# Mutating a minibinder against PilT

The starting design is a 64-residue minibinder that lays its first helix across a mostly helical face of the target, twitching motility protein PilT. All structures and binding outcomes here come from computation, not measurement.

Target sequence: MVIVALDTNALMVPVELEIRIFEELELLLPSPEFVIPEPVLQELSSLKHGKGVASRAARVGLDLAKMRCKIIKTENAAADESFLELSYTSQIDYVVTNDLSLRDRLLGTGIPVVGVRGQNTLHIMEP

Starting design: NIEDLSEQQLEVHMGLAKVDYENLEEDLAKDPDGGKAAEIRAQMAAAVRRYQELFAVLQEKLNQ

Backbone model:
């Protein structure tokens, strides 16, 4: 069993890229449990307004988070810092993100990162 | 074909139908007696039917 945290964009991927992100993670990782830092939930909520593709992706992403994820409180209110906080306190085993800056910082904390690669495939990057 | 969708794909499409309904509900609230109100209500009903169809397929898949 591993604890897998998803960033804001990873929750939008099912709509934006038509990827079965949770099902693919379940195939890739051993018995994953999915978590979302509270600042990521707030970031999704800020994107839900309007009628564009991003708003639709954020609103569906919020529904998916409610159905499949546990919300974790963090001291940091910034989303990127909340992932680093969870890594430093040993509360997560993987982070799903394509943000290169966040990825490099998380690898520096010693945890692997899952990214979405071209043609909608997932890959693990080891520290 | 709706019956070929995975569980997560069905959940995504259900969410999209829900979003469509919510946007139409907002539009209706802005002008409930306007010239497009009947069309908007028909579109809202269609979104409900799509959600229900997807839900039925999801439940059938979960019972297998």
């Amino acid at each position: 069993m591993v604890i897998v945290a998803l960033d804001t964009n990873a929750l939008m991927v099912p709509v934006e890229l038509e990827i079965r992100i949770f099902e693919e993670l379940e195939l890739l990782l051993p018995s994953p449990e999915f978590v979302i830092p509270e600042p990521v939930l707030q970031e999704l909520s800020s994107l839900k307004h309007g009628k564009g593709v991003a708003s639709r992706a954020a609103r569906v992403g919020l529904d998916l988070a409610k159905m499949r994820c546990k919300i974790i409180k963090t001291e940091n209110a910034a989303a990127d810092e909340s992932f680093l906080e969870l890594s430093y306190t040993s509360q997560i085993d993987y982070v799903v993100t394509n943000d290169l800056s966040l990825r490099d910082r998380l690898l520096g904390t010693g945890i692997p990162v899952v990214g979405v690669r071209g043609q909608n495939t997932l890959h693990i990057m080891e520290p | 074909n709706i019956e070929d969708l995975s569980e997560q794909q069905l959940e995504v499409h259900m969410g999209l139908a829900k979003v469509d309904y919510e946007n139409l509900e907002e539009d209706l609230a802005k002008d409930p007696d306007g010239g497009k109100a009947a069309e908007i209500r028909a579109q809202m009903a269609a979104a409900v039917r799509r959600y229900q169809e997807l839900f039925a397929v999801l439940q059938e898949k979960l019972n297998q």

At one end, binder Gln8 hydrogen-bonds to the backbone of target Ile21, Phe22 and Glu23. In the middle, binder Leu16 rests against target Val15, Arg56 and Val60. Farther along, binder Asp20, Glu22 and Asp27 form salt bridges with target Arg56, Arg59 and Lys51, respectively. All mutations are in the binder, and the starting design is the first running best.

Mutant 1 combines S6L, E7R, V12A and D27S. Binder Ser6 hydrogen-bonds to target Glu23, which Glu7 grazes; Val12 lightly touches target Pro14, Val15, Val60 and Leu64; and Asp27 pairs with target Lys51. The predicted binding outlook is strongly negative. No reliable pose emerges, and the loss cannot be assigned to one mutation.

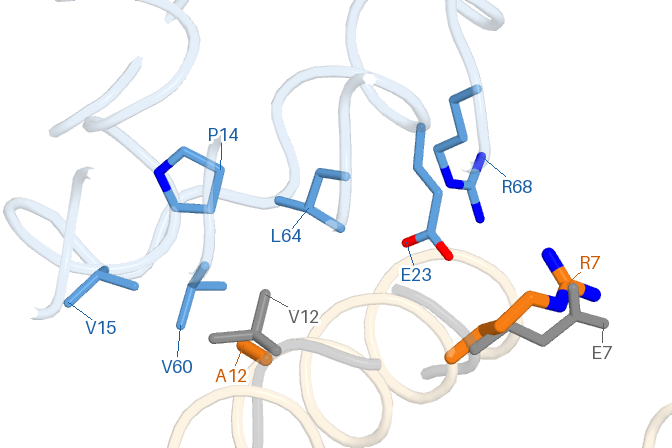
V12A and E7R near target Pro14, Val15, Glu23 and Leu64, with old side chains gray, new ones orange and target residues blue. The close-ups each come from a single predicted structure, whose polar contacts are dashed; some don't hold up in repeat predictions, and the text doesn't count them.

Mutant 2 is N23D. Binder Asn23 lies against target Lys51 and hydrogen-bonds to target Arg59. Once N23D is made, the binder is expected to grip more tightly than the running best does. Asp23 keeps the lysine contact and forms a salt bridge with the arginine, probably benefiting from a negative charge added in nearly the same shape. N23D is carried forward.

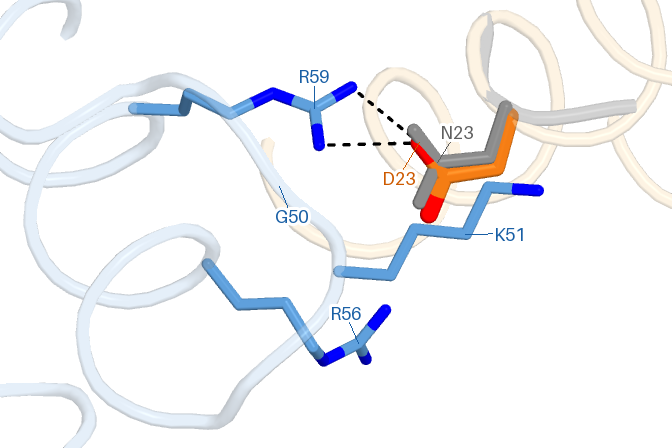
N23D with target Gly50, Lys51, Arg56 and Arg59.

Mutant 3 is K18F, replacing a lysine that pairs with target Asp63. Next to the running best, it is predicted to bind worse. Phe18 finds no lasting partner, and binder Val12 loses contact with target Leu64. The bulky ring may disturb how the helix sits.

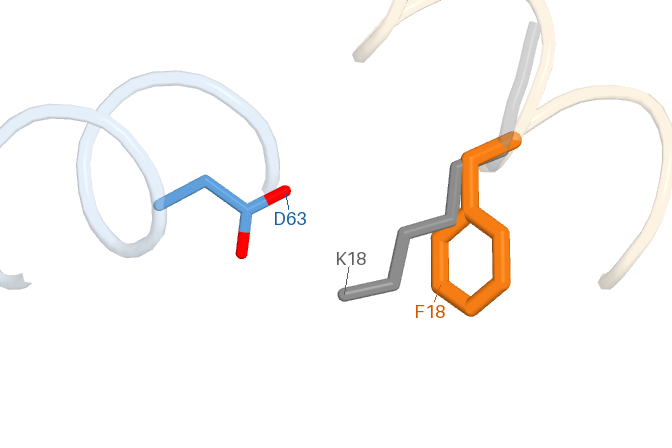
K18F beside target Asp63.

Mutant 4 combines S6D, E7V, Q9H and E11D. Binder Ser6 hydrogen-bonds to target Glu23, Glu7 brushes target Glu23 and Arg68, Gln9 leans on target Arg20, and Glu11 meets target Met67 and Arg68. The computed verdict is greatly reduced binding. The mutant cannot be placed with confidence, so repulsion between binder Asp6 and target Glu23 is only one possible cause.

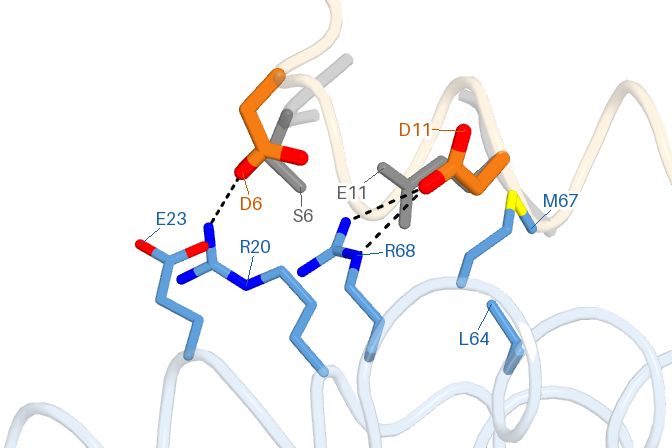
E11D and S6D with target Arg20, Glu23, Met67 and Arg68.

Mutant 5 is E22R, at a glutamate that forms a salt bridge with target Arg59. Against the target, it is predicted to perform far worse than the running best. Arg22 hardly reaches that arginine. The likely reason is that attraction has turned into repulsion.

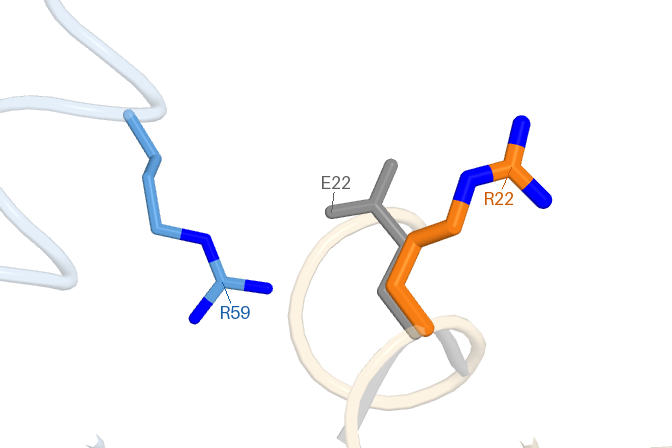
E22R beside target Arg59.

Mutant 6 combines Q8E, V19A, D20I and A38E. Binder Gln8 holds the target backbone at residues 21 to 23, Val19 touches target Arg56 and Arg59, Asp20 pairs with target Arg56, and Ala38, on the second helix, has no regular contact. The predicted binding outlook is positive. Glu8 keeps the backbone hydrogen bonds despite the like charge of target Glu23. Binder Ala19 and Ile20 both rest on target Arg56, and the Ala19 backbone hydrogen-bonds to target Arg59; Glu38 stays unengaged. Binder Val12 now presses on target Pro14 and Val60, and Asp23 gains a salt bridge to target Arg56. The smaller residue at 19 may let the helix settle closer, though its effect is not isolated. All four mutations are carried forward.

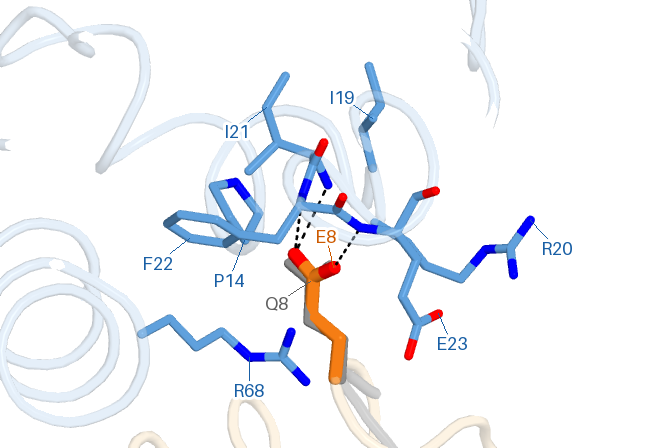
Q8E with target Arg20, Ile21, Phe22 and Glu23.

Mutant 7 combines E8Q, E11G, L16A and A19D. Binder Glu8 holds the target backbone, Glu11 meets target Met67 and Arg68, Leu16 covers target Val15 and Val60, and Ala19 adjoins target Arg56 and Arg59. With these mutations, the binder is expected to grip far more loosely than the running best does. There is no dependable pose. Lost hydrophobic bulk and a helix-loosening glycine could both contribute.

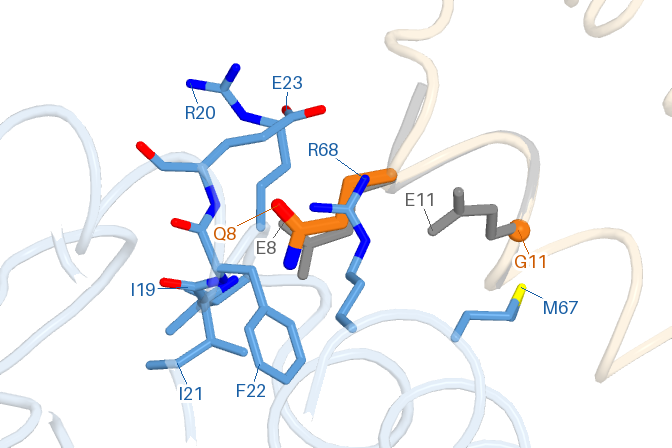
E8Q and E11G near target Phe22, Glu23, Met67 and Arg68.

Mutant 8 is V12D, at a valine nestled among target Pro14, Val60 and Leu64. Next to the running best, it is predicted to bind far worse. Its placement is uncertain, but a carboxylate would probably have to shed water in this nonpolar patch with no partner to compensate.

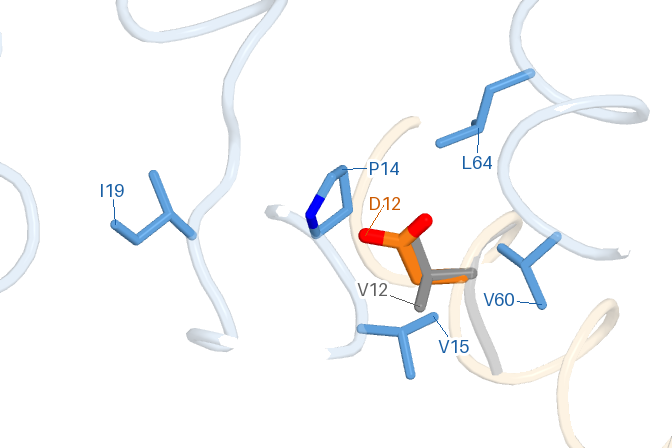
V12D among target Pro14, Val15, Ile19, Val60 and Leu64.

Mutant 9 combines S6H, G15M, A19E and E22L. Binder Ser6 hydrogen-bonds to target Glu23, Gly15 skims target Val60 and Asp63, Ala19 adjoins target Arg56 and Arg59, and Glu22 pairs with the latter. The computed verdict is sharply reduced binding. His6 hydrogen-bonds to target Arg20, and Met15 spreads over target Val60, Asp63, Leu64 and Met67. Glu19 pairs with target Arg59 but sits near target Asp63, while Leu22 has no lasting contact. That charge clash and the lost Glu22 bridge may outweigh the added packing.

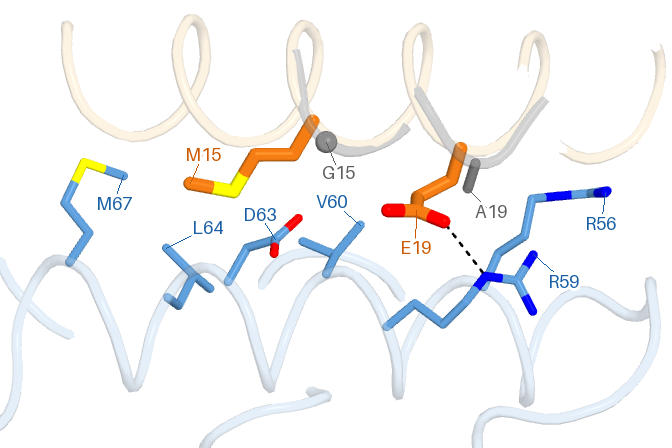
A19E and G15M with target Arg56, Arg59, Val60, Asp63 and Met67.

Mutant 10 combines E11Y, G15F, K30E and P32K. Binder Glu11 meets target Met67 and Arg68, Gly15 skims target Val60 and Asp63, Lys30 sits near the like charge of target Lys51, and Pro32, in a loop, is unengaged. Against the target, this mutant is predicted to perform better than the running best. Tyr11 stays on target Met67 without the Arg68 salt bridge, and Phe15 covers target Val60, Asp63, Leu64 and Met67. Glu30 pairs with target Lys51, Lys32 remains free, and binder Asp23 gains a hydrogen bond to the backbone of target Gly52. Added hydrophobic packing and matched charges plausibly both help, though their shares are unknown. All four mutations are carried forward.

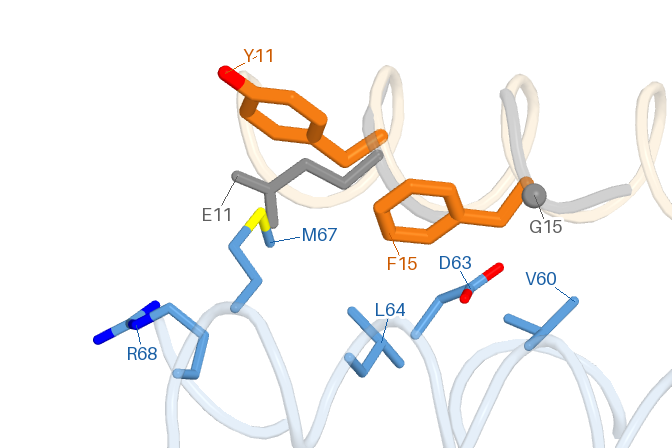
G15F and E11Y with target Val60, Asp63, Leu64, Met67 and Arg68.

Mutant 11 combines F15Y, E22Q, E26F and D27N. Binder Phe15 covers the patch around target Leu64, Glu22 pairs with target Arg59, and Glu26 and Asp27 engage target Lys51. The predicted binding outlook is strongly negative. The binder shifts, and none of the new residues keeps a steady contact. Removing three acids from beside a basic surface may be responsible, as may adding a hydroxyl to the packed ring.

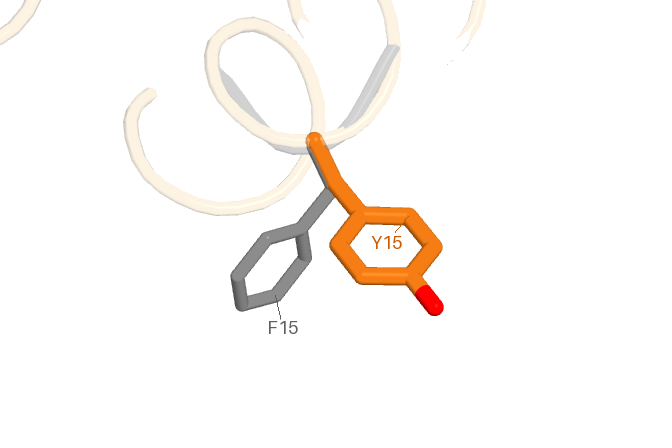
A close view of the binder's F15Y mutation.

Mutant 12 combines E8N, F15H, E22I and E30K. Binder Glu8 holds the target backbone, Phe15 covers the patch around target Leu64, and Glu22 and Glu30 pair with target Arg59 and Lys51. Once these are changed, the binder is expected to grip much more loosely than the running best does. No trustworthy pose results. Shorter reach at 8, a more polar ring and two missing acids are all plausible causes.

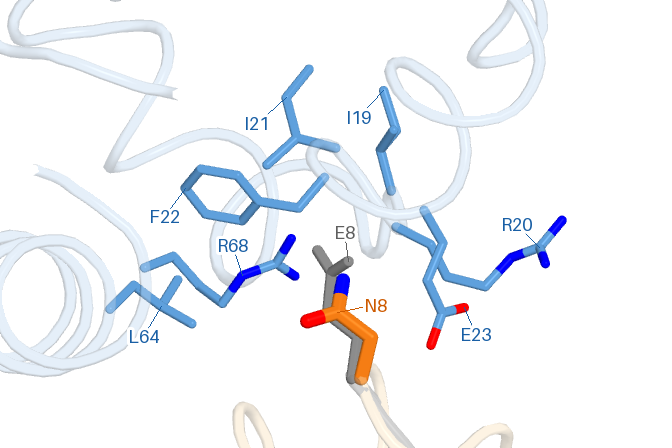
E8N near target Arg20, Ile21, Phe22 and Glu23.

Mutant 13 is L16V, at a leucine now resting on target Arg56 and Val60. Next to the running best, it is predicted to bind worse. Val16 touches target Val15 instead, binder Val12 loses that contact, and Asp23 loses its hydrogen bond to target Gly52 and its packing against target Arg56. Valine, branching close to the backbone, probably cannot reach where leucine does.

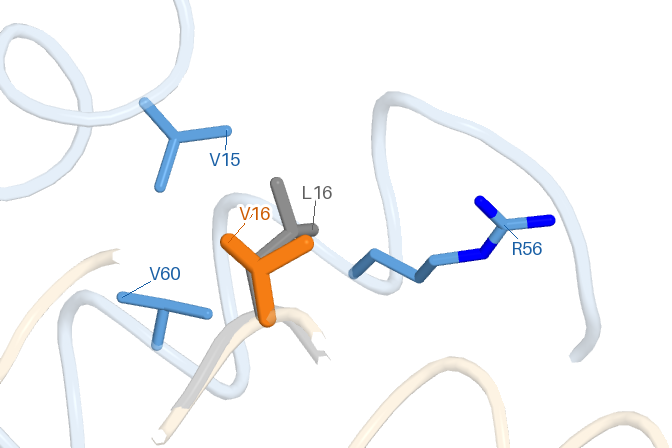
L16V with target Val15, Arg56 and Val60.

Mutant 14 is Y11F, at a tyrosine lying on target Met67. The computed verdict is essentially unchanged binding. Phe11 makes the same contact, suggesting that the hydroxyl adds little. The running best keeps Tyr11.

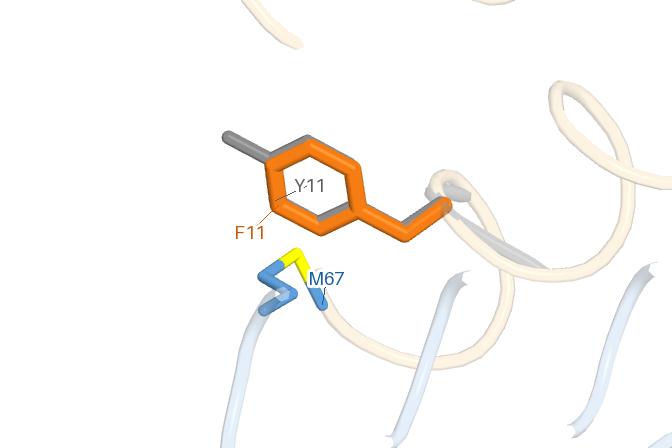
Y11F beside target Met67.

Mutant 15 combines S6A, L16Y, A19M and E30G. Binder Ser6 hydrogen-bonds to target Glu23, Leu16 and Ala19 both lie against target Arg56, and Glu30 pairs with target Lys51. This mutant is predicted to perform far worse against the target than the running best. Its pose is unresolved. Larger residues at 16 and 19 may crowd the interface, while the other mutations remove polar partners.

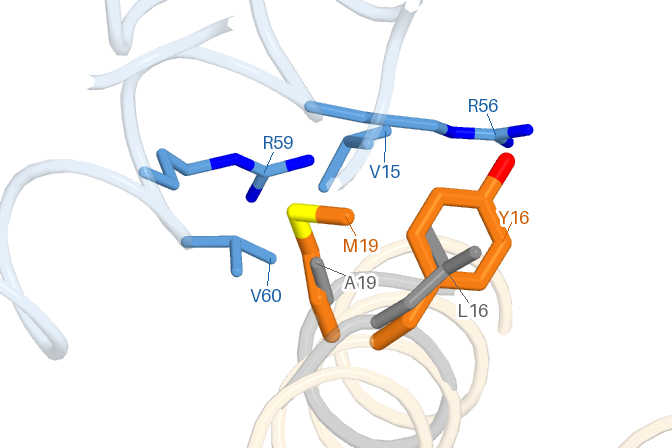
L16Y and A19M with target Val15, Arg56, Arg59 and Val60.

Mutant 16 is K18I, again at the lysine paired with target Asp63. The predicted binding outlook is neutral. Ile18 has no lasting contact, and binder Val12 slips off target Val15. The salt bridge thus appears dispensable, and its loss alone is unlikely to explain K18F, though that mutant had an earlier background. Lys18 stays.

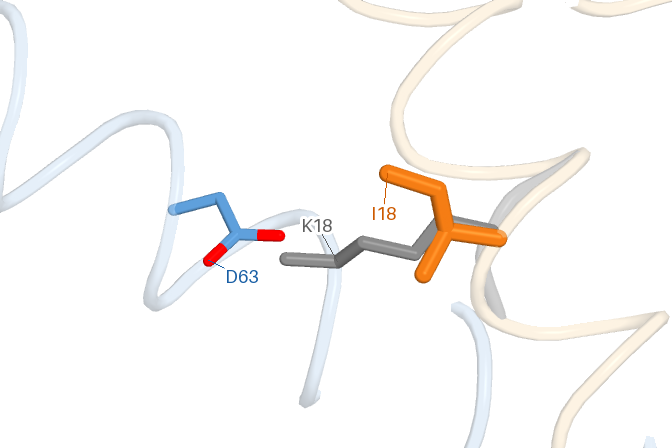
K18I beside target Asp63.

Mutant 17 combines E7I, L16I, K18L and A19S. Binder Glu7 grazes target Glu23, Leu16 rests on target Arg56 and Val60, Lys18 pairs with target Asp63, and Ala19 adjoins target Arg56 and Arg59. With these mutations, the binder is expected to grip more loosely than the running best does. Ile7 stays peripheral, Leu18 is unengaged, and Ser19 hydrogen-bonds to target Arg56, which binder Ile20 no longer rests on. Ile16 moves to target Val15, and binder Asp23 loses target Gly52. The resemblance to L16V suggests, without proving, that early branching suits position 16 poorly.

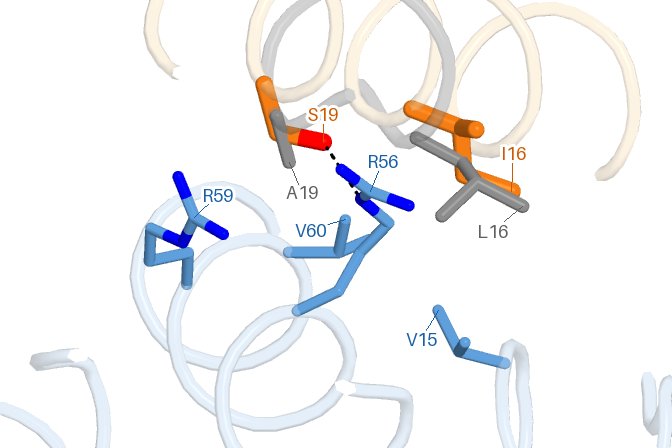
A19S and L16I with target Val15, Arg56, Arg59 and Val60.

The overall best is mutant 10, which has a confidently modelled interface and is predicted to bind far better than the start. It carries Q8E, E11Y, G15F, V19A, D20I, N23D, K30E, P32K and A38E.

Final design: NIEDLSEEQLYVHMFLAKAIYEDLEEDLAEDKDGGKAEEIRAQMAAAVRRYQELFAVLQEKLNQ

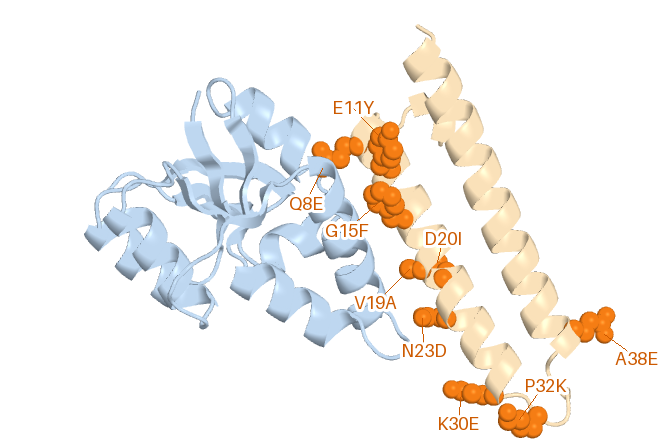
The final complex, with the target pale blue, the binder pale orange and side chains that differ from the start as orange spheres.

The predictions favor a helix with a polar anchor, a hydrophobic middle and an acidic far end. The anchor is Glu or Gln at binder position 8, hydrogen-bonding to the target backbone at Ile21 through Glu23. In the middle, binder Val12, Phe15 and Leu16 cover target Pro14, Val15, Val60, Leu64 and Met67, with Tyr or Phe equally suitable at binder position 11. A small Ala19 also seems favored, though it and Phe15 are only ever introduced alongside other mutations. At the far end, binder Glu22, Asp23, Asp27 and Glu30 complement target Lys51, Arg56 and Arg59, with single mutations supporting the acids at 22 and 23.

On the binder, the predictions disfavor an acid at 12, a positive charge at 22, and valine or possibly isoleucine at 16. Position 18 can give up its salt bridge for isoleucine, but phenylalanine is best avoided there.